The target is a bacterial EndoU nuclease domain-containing protein from Streptomycetaceae.

Target sequence, possibly a single domain: MTDAQQADFMKSQSELDGLSRKKQIDAVGRGIEVNGQKYKPEAPLLKGAKHGIDWTEGPARASKEAKPQGKFGTPADVQYATERAADIGPGKTGFFKLPEGYGCIEYMPDGTTRTPNSLFVKVYPNGKVHAYPTTR

Starting nanobody, numbered sequentially along the chain: EVKLVESGGGLVQPGGSLRLSCAASGSISDLDYMGWYRQTPGKQRDLVADIFYGSYIDYGDSVKGRFTISRDNTKNTVYLQMNSLKPEDTAVYYCYGDNGYFSDYWGQGTQVTVSS

Backbone model:
């Protein structure tokens, strides 16, 4: 499964690289459907809001909450989270390893950054996906 | 711990309106996601409307244009304004809240019945 998950990420990244940034965001935002259940990332993940690919408030939030704050790097990174949500299903929570080539960062309370090693995923009852990079 | 309590359900004629409220006993400031779901007997709970961080709103296809979700953090309350009600909207309506981590909460539900 780890090799299959890495292959999924590389396939998604390759397919998305052929599109403009806006089209990448639109494609990832439509989500996926597995066995009749639709999964899509919550809107902030593909925007400049909490954990999202264009988030600028992460350093301030990490300082205010005195906790690390992970941020997605690209639409392909968000697509990987959506695919992992489909592995666990609605109403479930899990942690996953990050694939090689993942472009996320973690903002630290002291103003530095680090490379996260894990992905938190929570799937809401309707299949919408909340996720963020983190370190375990 | 947060408790969610729904109110405002009842019997209404087709074409009528109802306003549901979901009051939290604790602060909803940690509940990044809140939403309304509905359920008929023998079926899964379906999304009616949800709201993230007070500004990212989504609706189930069958209620778009008729229902409006809103959130008032000063009152620790989420609302669902339901207009142009149809018999198909008859269900138990549940409030749901989620802190974006391991804490999630369901209300006990309020019955909405749309019938002549």
């Amino acid at each position: 499964m780890t090799d299959a998950q890495q292959a999924d990420f590389m396939k998604s990244q390759s397919e998305l690289d052929g599109l403009s940034r806006k089209k990448q965001i639109d494609a990832v935002g439509r989500g996926i459907e597995v066995n009749g259940q639709k999964y899509k990332p919550e809107a902030p993940l593909l925007k400049g809001a909490k954990h999202g690919i264009d988030w600028t408030e992460g350093p301030a939030r990490a300082s205010k909450e005195a906790k690390p704050q992970g941020k997605f790097g690209t639409p392909a990174d968000v697509q990987y989270a959506t695919e992992r949500a489909a592995d666990i299903g609605p109403g479930k929570t899990g942690f996953f390893k990050l694939p090689e080539g993942y472009g996320c960062i973690e903002y630290m309370p002291d103003g530095t950054t680090r490379t996260p090693n894990s992905l938190f995923v929570k799937v809401y009852p309707n299949g919408k996906v909340h996720a963020y990079p983190t370190t375990r | 711990e947060v408790k969610l309590v729904e109110s405002g359900g009842g019997l209404v004629q087709p074409g009528g309106s109802l306003r549901l409220s979901c009051a939290a006993s604790g602060s909803i400031s940690d509940l990044d996601y809140m939403g309304w779901y509905r359920q008929t007997p023998g079926k899964q709970r379906d999304l009616v409307a949800d709201i993230f961080y007070g500004s990212y709103i989504d609706y189930g296809d069958s209620v778009k244009g008729r229902f409006t979700i809103s959130r008032d953090n000063t009152k620790n309350t989420v609302y669902l304004q339901m207009n142009s009600l149809k018999p198909e909207d008859t269900a138990v309506y549940y409030c749901y809240g989620d802190n974006g981590y391991f804490s999630d909460y369901w209300g006990q539900g309020t019955q909405v019945t749309v019938s002549s």

All structures and effects on binding described here were computed, and none was measured.

## Round 1: positions 58 and 100

Alanine in place of the binder's Asp58 (CDR2), with tryptophan in place of Gly100 (CDR3), sharply decreased predicted affinity. Asp58 had formed a salt bridge with the target's Lys128, and the Gly100 backbone had hydrogen-bonded to its His130. The variant could not be placed reliably. Lost charge pairing, crowding by the indole ring, or both may have been responsible.

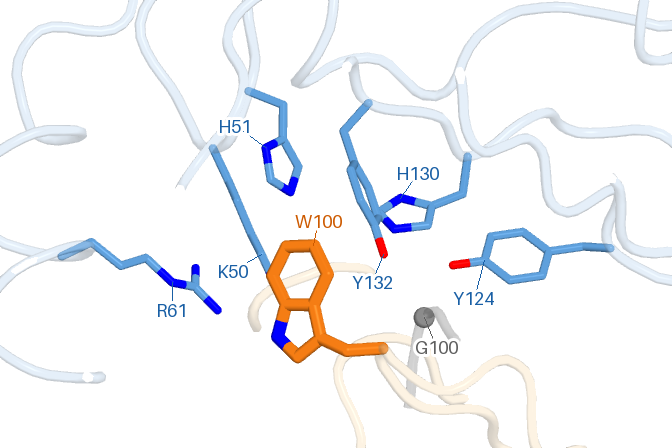
Tryptophan in place of Gly100, overlaid on the earlier pose near target Tyr124, His130 and Tyr132, with the old residue gray, the new one orange and the target blue. The close-ups each come from a single predicted structure, whose polar contacts are dashed; only those that persist from model to model count as bonds in the text.

## Round 2: positions 102 and 103

With isoleucine in place of Phe102 and methionine in place of Ser103, both in CDR3, the nanobody was predicted to bind worse. Phe102 had rested against the target's Thr93, Phe95 and Phe120, whereas isoleucine only grazed the phenylalanines and Lys122. Methionine, like serine, just brushed Lys122. Looser packing or the bulkier residue at 103 could have contributed, and the incumbent stayed.

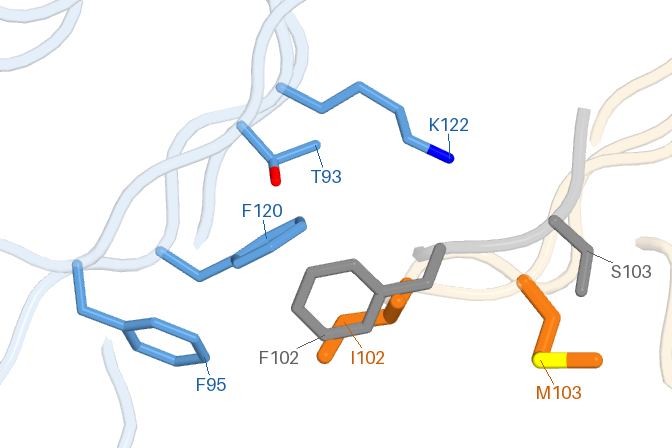
The swaps to Ile102 and Met103 beside target Thr93, Phe95, Phe120 and Lys122.

## Round 3: positions 50 and 96

Lysine in place of Asp50 (CDR2) and glutamate in place of Tyr96 (CDR3) were expected to hurt badly. The binder's Asp50 had hydrogen-bonded to the target's Asn126 and paired with Lys128, while Tyr96 had lain against Pro125. No dependable complex emerged. Plausibly, the new lysine repelled Lys128, and glutamate was a poor partner for a nonpolar proline ring.

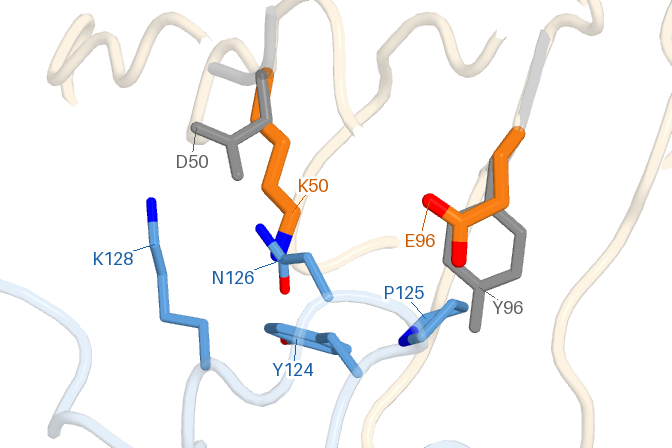
The swaps to Lys50 and Glu96, overlaid on the earlier pose near target Pro125, Asn126 and Lys128.

## Round 4: positions 33 and 100

Predicted affinity fell steeply with serine in place of Tyr33 (CDR1) and leucine in place of Gly100. The nanobody adopted a different pose. Serine kept Tyr33's contact with the target's Tyr124 and added a hydrogen bond to Lys122. Leucine lay against Tyr124 and Lys128, without glycine's backbone bond to His130. The shift suggested that the original fit needed the ring at 33, the compactness at 100, or both.

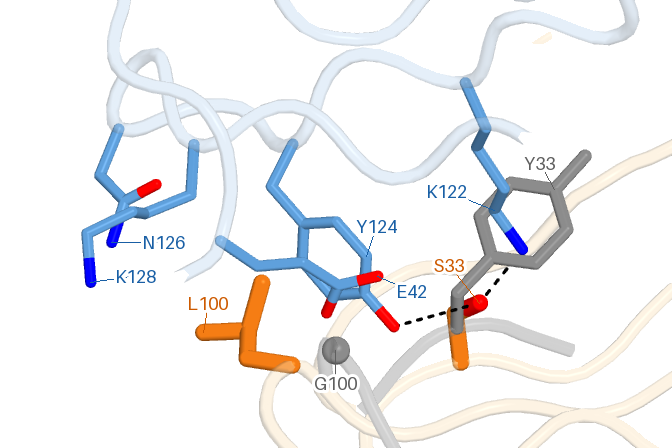
The swaps to Ser33 and Leu100, with the old binder overlaid on the new pose near target Lys122, Tyr124 and Lys128.

## Round 5: positions 33 and 58

Leucine in place of Tyr33, together with glutamate in place of Asp58, gave a design predicted to bind much worse. Its position on the target was uncertain. Leucine lacked the flat ring that had met the target's Tyr124, and glutamate, though still acidic, may have been too long to pair well with Lys128.

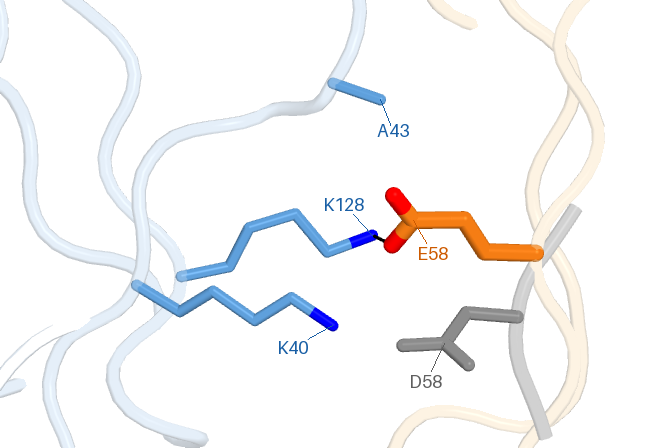
Glutamate in place of Asp58 near target Lys40, Ala43 and Lys128.

## Round 6: positions 33 and 52

Arginine in place of Tyr33 and glycine in place of Phe52 (CDR2) caused a large drop in predicted affinity. Both rings had touched the target's Tyr124, and Phe52 had also met Glu42 and Lys128. No convincing binding mode remained. Glycine may have left a gap, while arginine brought positive charge toward a lysine-rich surface.

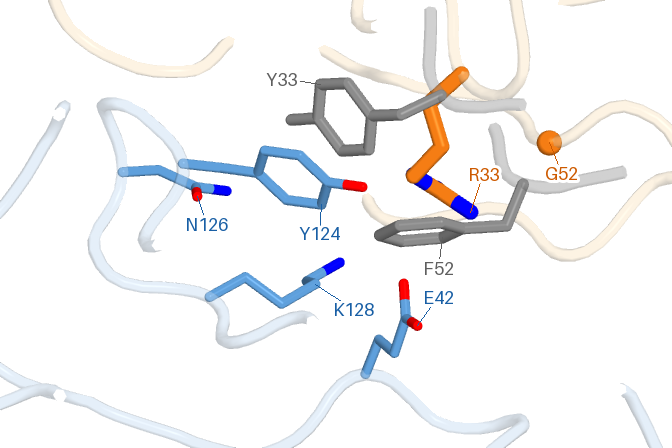
The swaps to Arg33 and Gly52, overlaid on the earlier pose near target Glu42, Tyr124 and Lys128.

## Round 7: positions 53 and 101

Arginine in place of Tyr53 (CDR2), paired with glutamate in place of Tyr101 (CDR3), was expected to hurt considerably. Tyr53 had leaned on the target's Pro44 and Lys50. Tyr101 had packed against Phe120, its backbone hydrogen-bonding to Lys122. The variant had no trustworthy placement, perhaps because charged groups were poor substitutes for rings at these contacts.

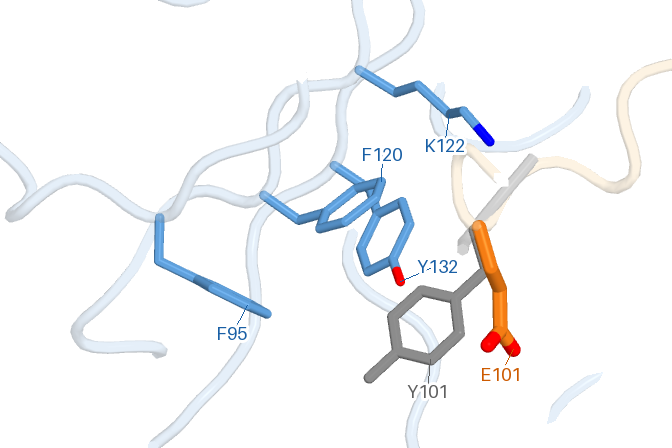
Glutamate in place of Tyr101, overlaid on the earlier pose near target Phe95, Phe120 and Lys122.

## Round 8: positions 100 and 101

The nanobody was predicted to bind far worse with arginine in place of Gly100 and asparagine in place of Tyr101, and its pose was unresolved. This stretch of CDR3 had made backbone hydrogen bonds to the target's His130 and Lys122. Such bonds depend on loop shape, which replacing a flexible glycine could disturb. Asparagine also offered little surface for Phe120.

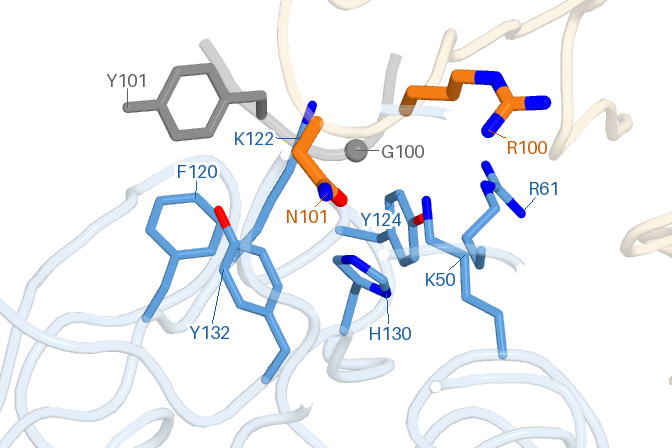
The swaps to Arg100 and Asn101 near target Phe120, Lys122 and His130.

## Round 9: positions 56 and 96

Tryptophan in place of Tyr56 (CDR2) and histidine in place of Tyr96 greatly decreased predicted affinity. Tyr56 had covered the target's Ala43, Pro44, Lys47 and Ala49, and Tyr96 had met Pro125. Both replacements were aromatic, yet no reliable complex formed. The contacts did not show which swap mattered.

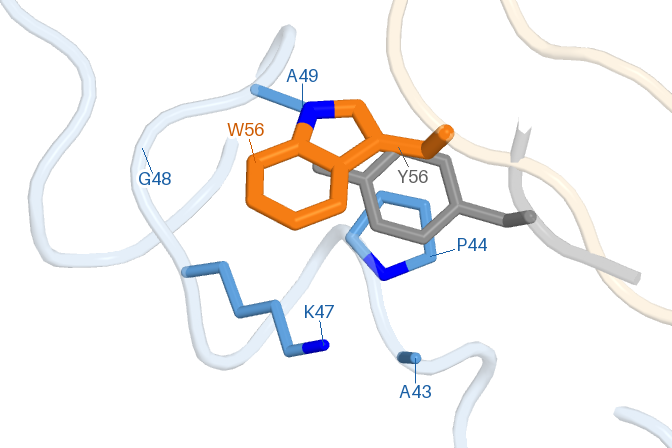
Tryptophan in place of Tyr56 near target Ala43, Pro44, Lys47 and Ala49.

## Round 10: positions 102 and 104

Leucine in place of Phe102, with serine in place of Asp104 (CDR3), increased predicted affinity. Leucine gave up the ring's packing against the target's Thr93, Phe95 and Phe120, and only skimmed Thr93 and Lys122. Position 104 remained marginally in touch with Lys122. These contacts did not explain the gain, but they suggested that the lost ring alone did not account for round 2. Both swaps were carried into the new incumbent.

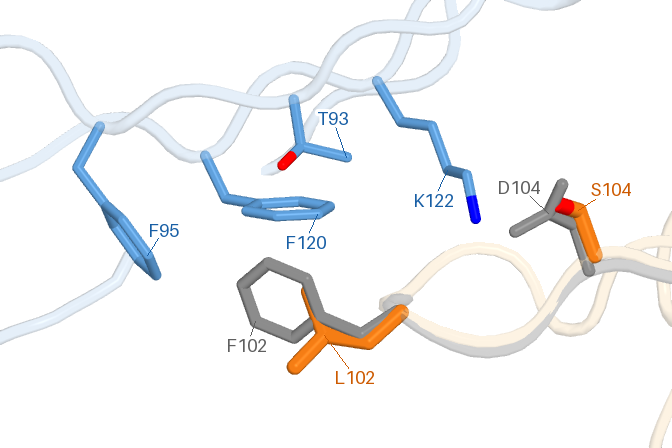
The swaps to Leu102 and Ser104 beside target Thr93, Phe95, Phe120 and Lys122.

## Round 11: positions 33 and 98

Methionine in place of Tyr33 and tyrosine in place of Asp98 (CDR3) were predicted to bind much worse than the incumbent. Asp98 had lain against the target's Lys122 and Tyr124, forming a salt bridge with the lysine. The variant found no clear pose. Tyrosine could not supply that charge, and flexible methionine may have supported Tyr124 less well than a ring.

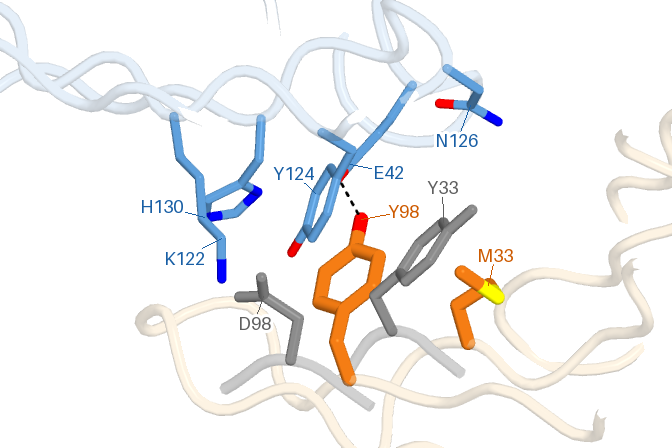
The swaps to Met33 and Tyr98 near target Lys122, Tyr124 and His130.

## Round 12: positions 32 and 50

A steep decrease in predicted affinity followed from serine in place of both Asp32 (CDR1) and Asp50. These aspartates had formed salt bridges with the target's Lys50 and Lys128, respectively. With neutral serines the placement became unreliable, consistent with a need for negative charge opposite at least one of those lysines.

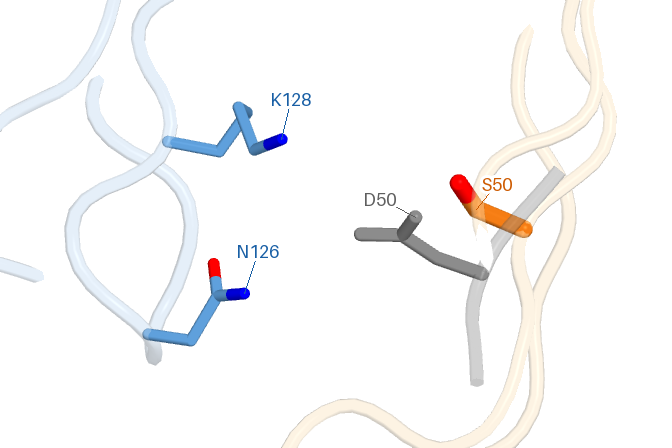
Serine in place of the binder's Asp50 near target Asn126 and Lys128.

## Round 13: positions 56 and 100

Leucine in place of Tyr56 and glutamate in place of Gly100 were expected to hurt severely. No credible pose was obtained. Leucine offered less surface to the target's Pro44, Lys47 and Ala49. Every replacement of Gly100, whatever its charge, had accompanied a large loss, hinting at little room beside His130, although each came with another swap.

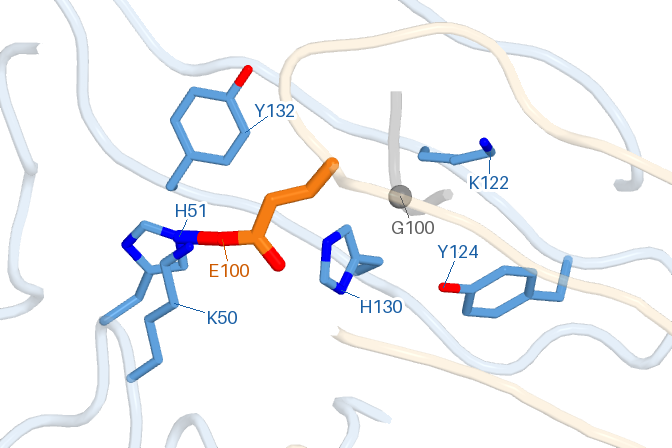
Glutamate in place of Gly100 near target Lys122, Tyr124 and His130.

## Round 14: positions 52 and 103

With isoleucine in place of Phe52 and aspartate in place of Ser103, predicted affinity increased substantially. Isoleucine kept the contact with the target's Glu42 but not those with Tyr124 and Lys128. Asp103, like serine, only brushed Lys122, and the binder's Asp32 lost its salt bridge to target Lys50. The contacts offered no direct explanation. A smaller hydrophobic residue may have let its neighbours settle better, or the added acid may have suited the basic surface. This design became the incumbent.

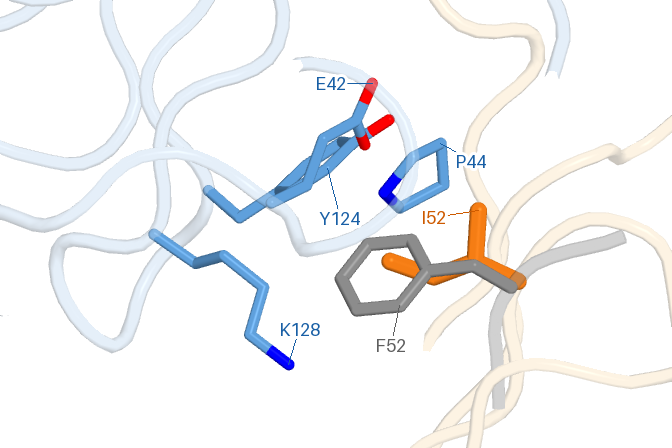
Isoleucine in place of Phe52 near target Glu42, Pro44, Tyr124 and Lys128.

## Round 15: positions 56 and 101

Tryptophan in place of Tyr56 and phenylalanine in place of Tyr101 left predicted affinity about the same. Tryptophan retained the target's Pro44, Lys47 and Ala49 and also reached Ala43. Phenylalanine preserved the Phe120 packing and the backbone bond to Lys122, so the hydroxyl seemed dispensable. Tolerance of Trp56 here cast suspicion on His96 in round 9, though the surrounding sequence differed. Neither swap was kept.

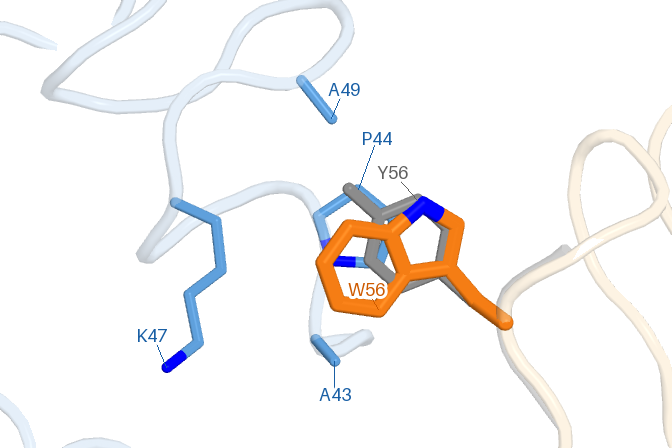
Tryptophan in place of Tyr56 beside target Ala43, Pro44, Lys47 and Ala49.

## Round 16: positions 31 and 103

Phenylalanine in place of Leu31 (CDR1) and serine in place of Asp103 made little difference to predicted affinity. Neither residue at 31 made lasting contact, and 103 stayed at the fringe of the target's Lys122. Elsewhere, the binder's Tyr56 gained Ala43 and Ile52 lost Glu42. That serine could return pointed to Ile52 as the likelier source of the round 14 gain, unless Phe31 masked a loss. The incumbent was retained.

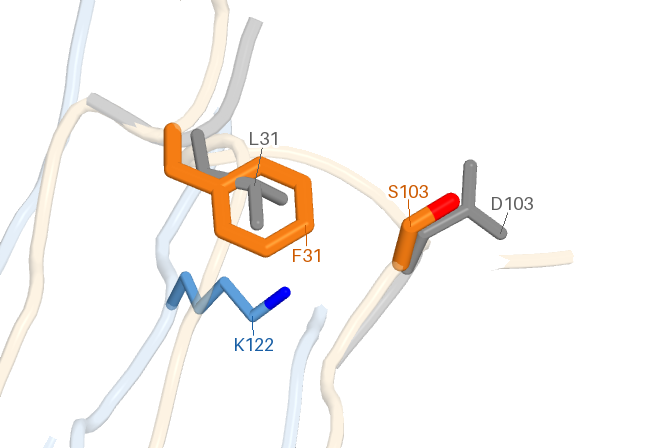
The swaps to Phe31 and Ser103, with target Lys122.

## Round 17: positions 53 and 58

Asparagine in place of Tyr53, alongside glutamine in place of Asp58, was predicted to bind far worse. In the incumbent, Tyr53 had rested on the target's Pro44 and Lys50, and Asp58 had bridged to Lys40 and Lys128. The variant lacked a dependable pose, possibly because the amides supplied neither the ring surface nor the charge.

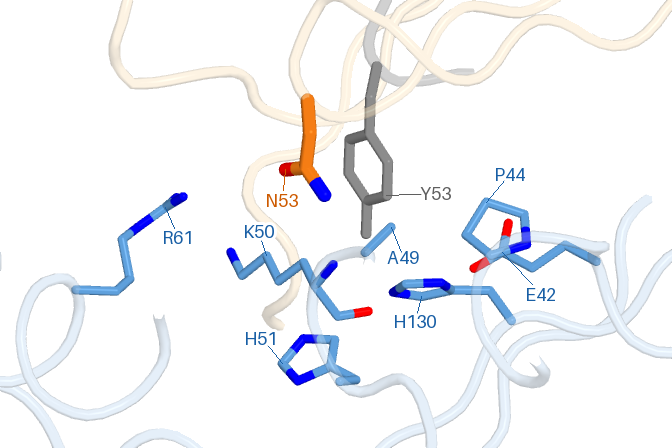
Asparagine in place of Tyr53 near target Pro44, Ala49 and Lys50.

## The resulting design

The best design came from round 14 and carried Ile52, Leu102, Asp103 and Ser104. It was predicted to bind far better than the start, with a confidently modelled interface.

Final sequence: EVKLVESGGGLVQPGGSLRLSCAASGSISDLDYMGWYRQTPGKQRDLVADIIYGSYIDYGDSVKGRFTISRDNTKNTVYLQMNSLKPEDTAVYYCYGDNGYLDSYWGQGTQVTVSS

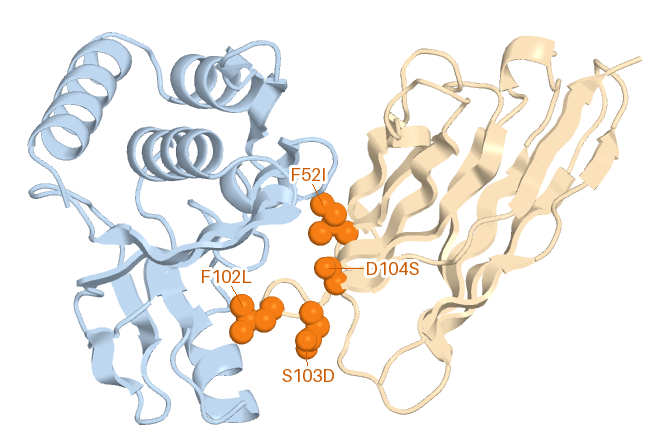
The final complex, with the target pale blue, the binder pale orange and side chains that differ from the start as orange spheres.

## What the target wants

Swaps were always paired, so preferences at single positions are inferences. The predictions favored aspartates at binder positions 50, 58 and 98, facing the target's Lys128, Lys40 and Lys122. They also favored aromatic rings: Tyr33 against target Tyr124, Tyr53 against Pro44 and Lys50, Tyr96 against Pro125, tyrosine or tryptophan at 56 over Pro44, Lys47 and Ala49, and tyrosine or phenylalanine at 101 against Phe120. Glycine was preferred at 100, where the backbone met His130. The binder's framework residues Tyr37, Leu47 and Trp106 cradled the target's Pro125 and Asn126 but were never varied.

More contact was not always favored: the best design had smaller aliphatic residues at 52 and 102, and positions 31 and 103 appeared to have some latitude. The predictions argued against adding positive charge near the target's lysines, neutralizing the aspartates at 50, 58 and 98, replacing the interface tyrosines with nonaromatic residues, and putting bulk at 100.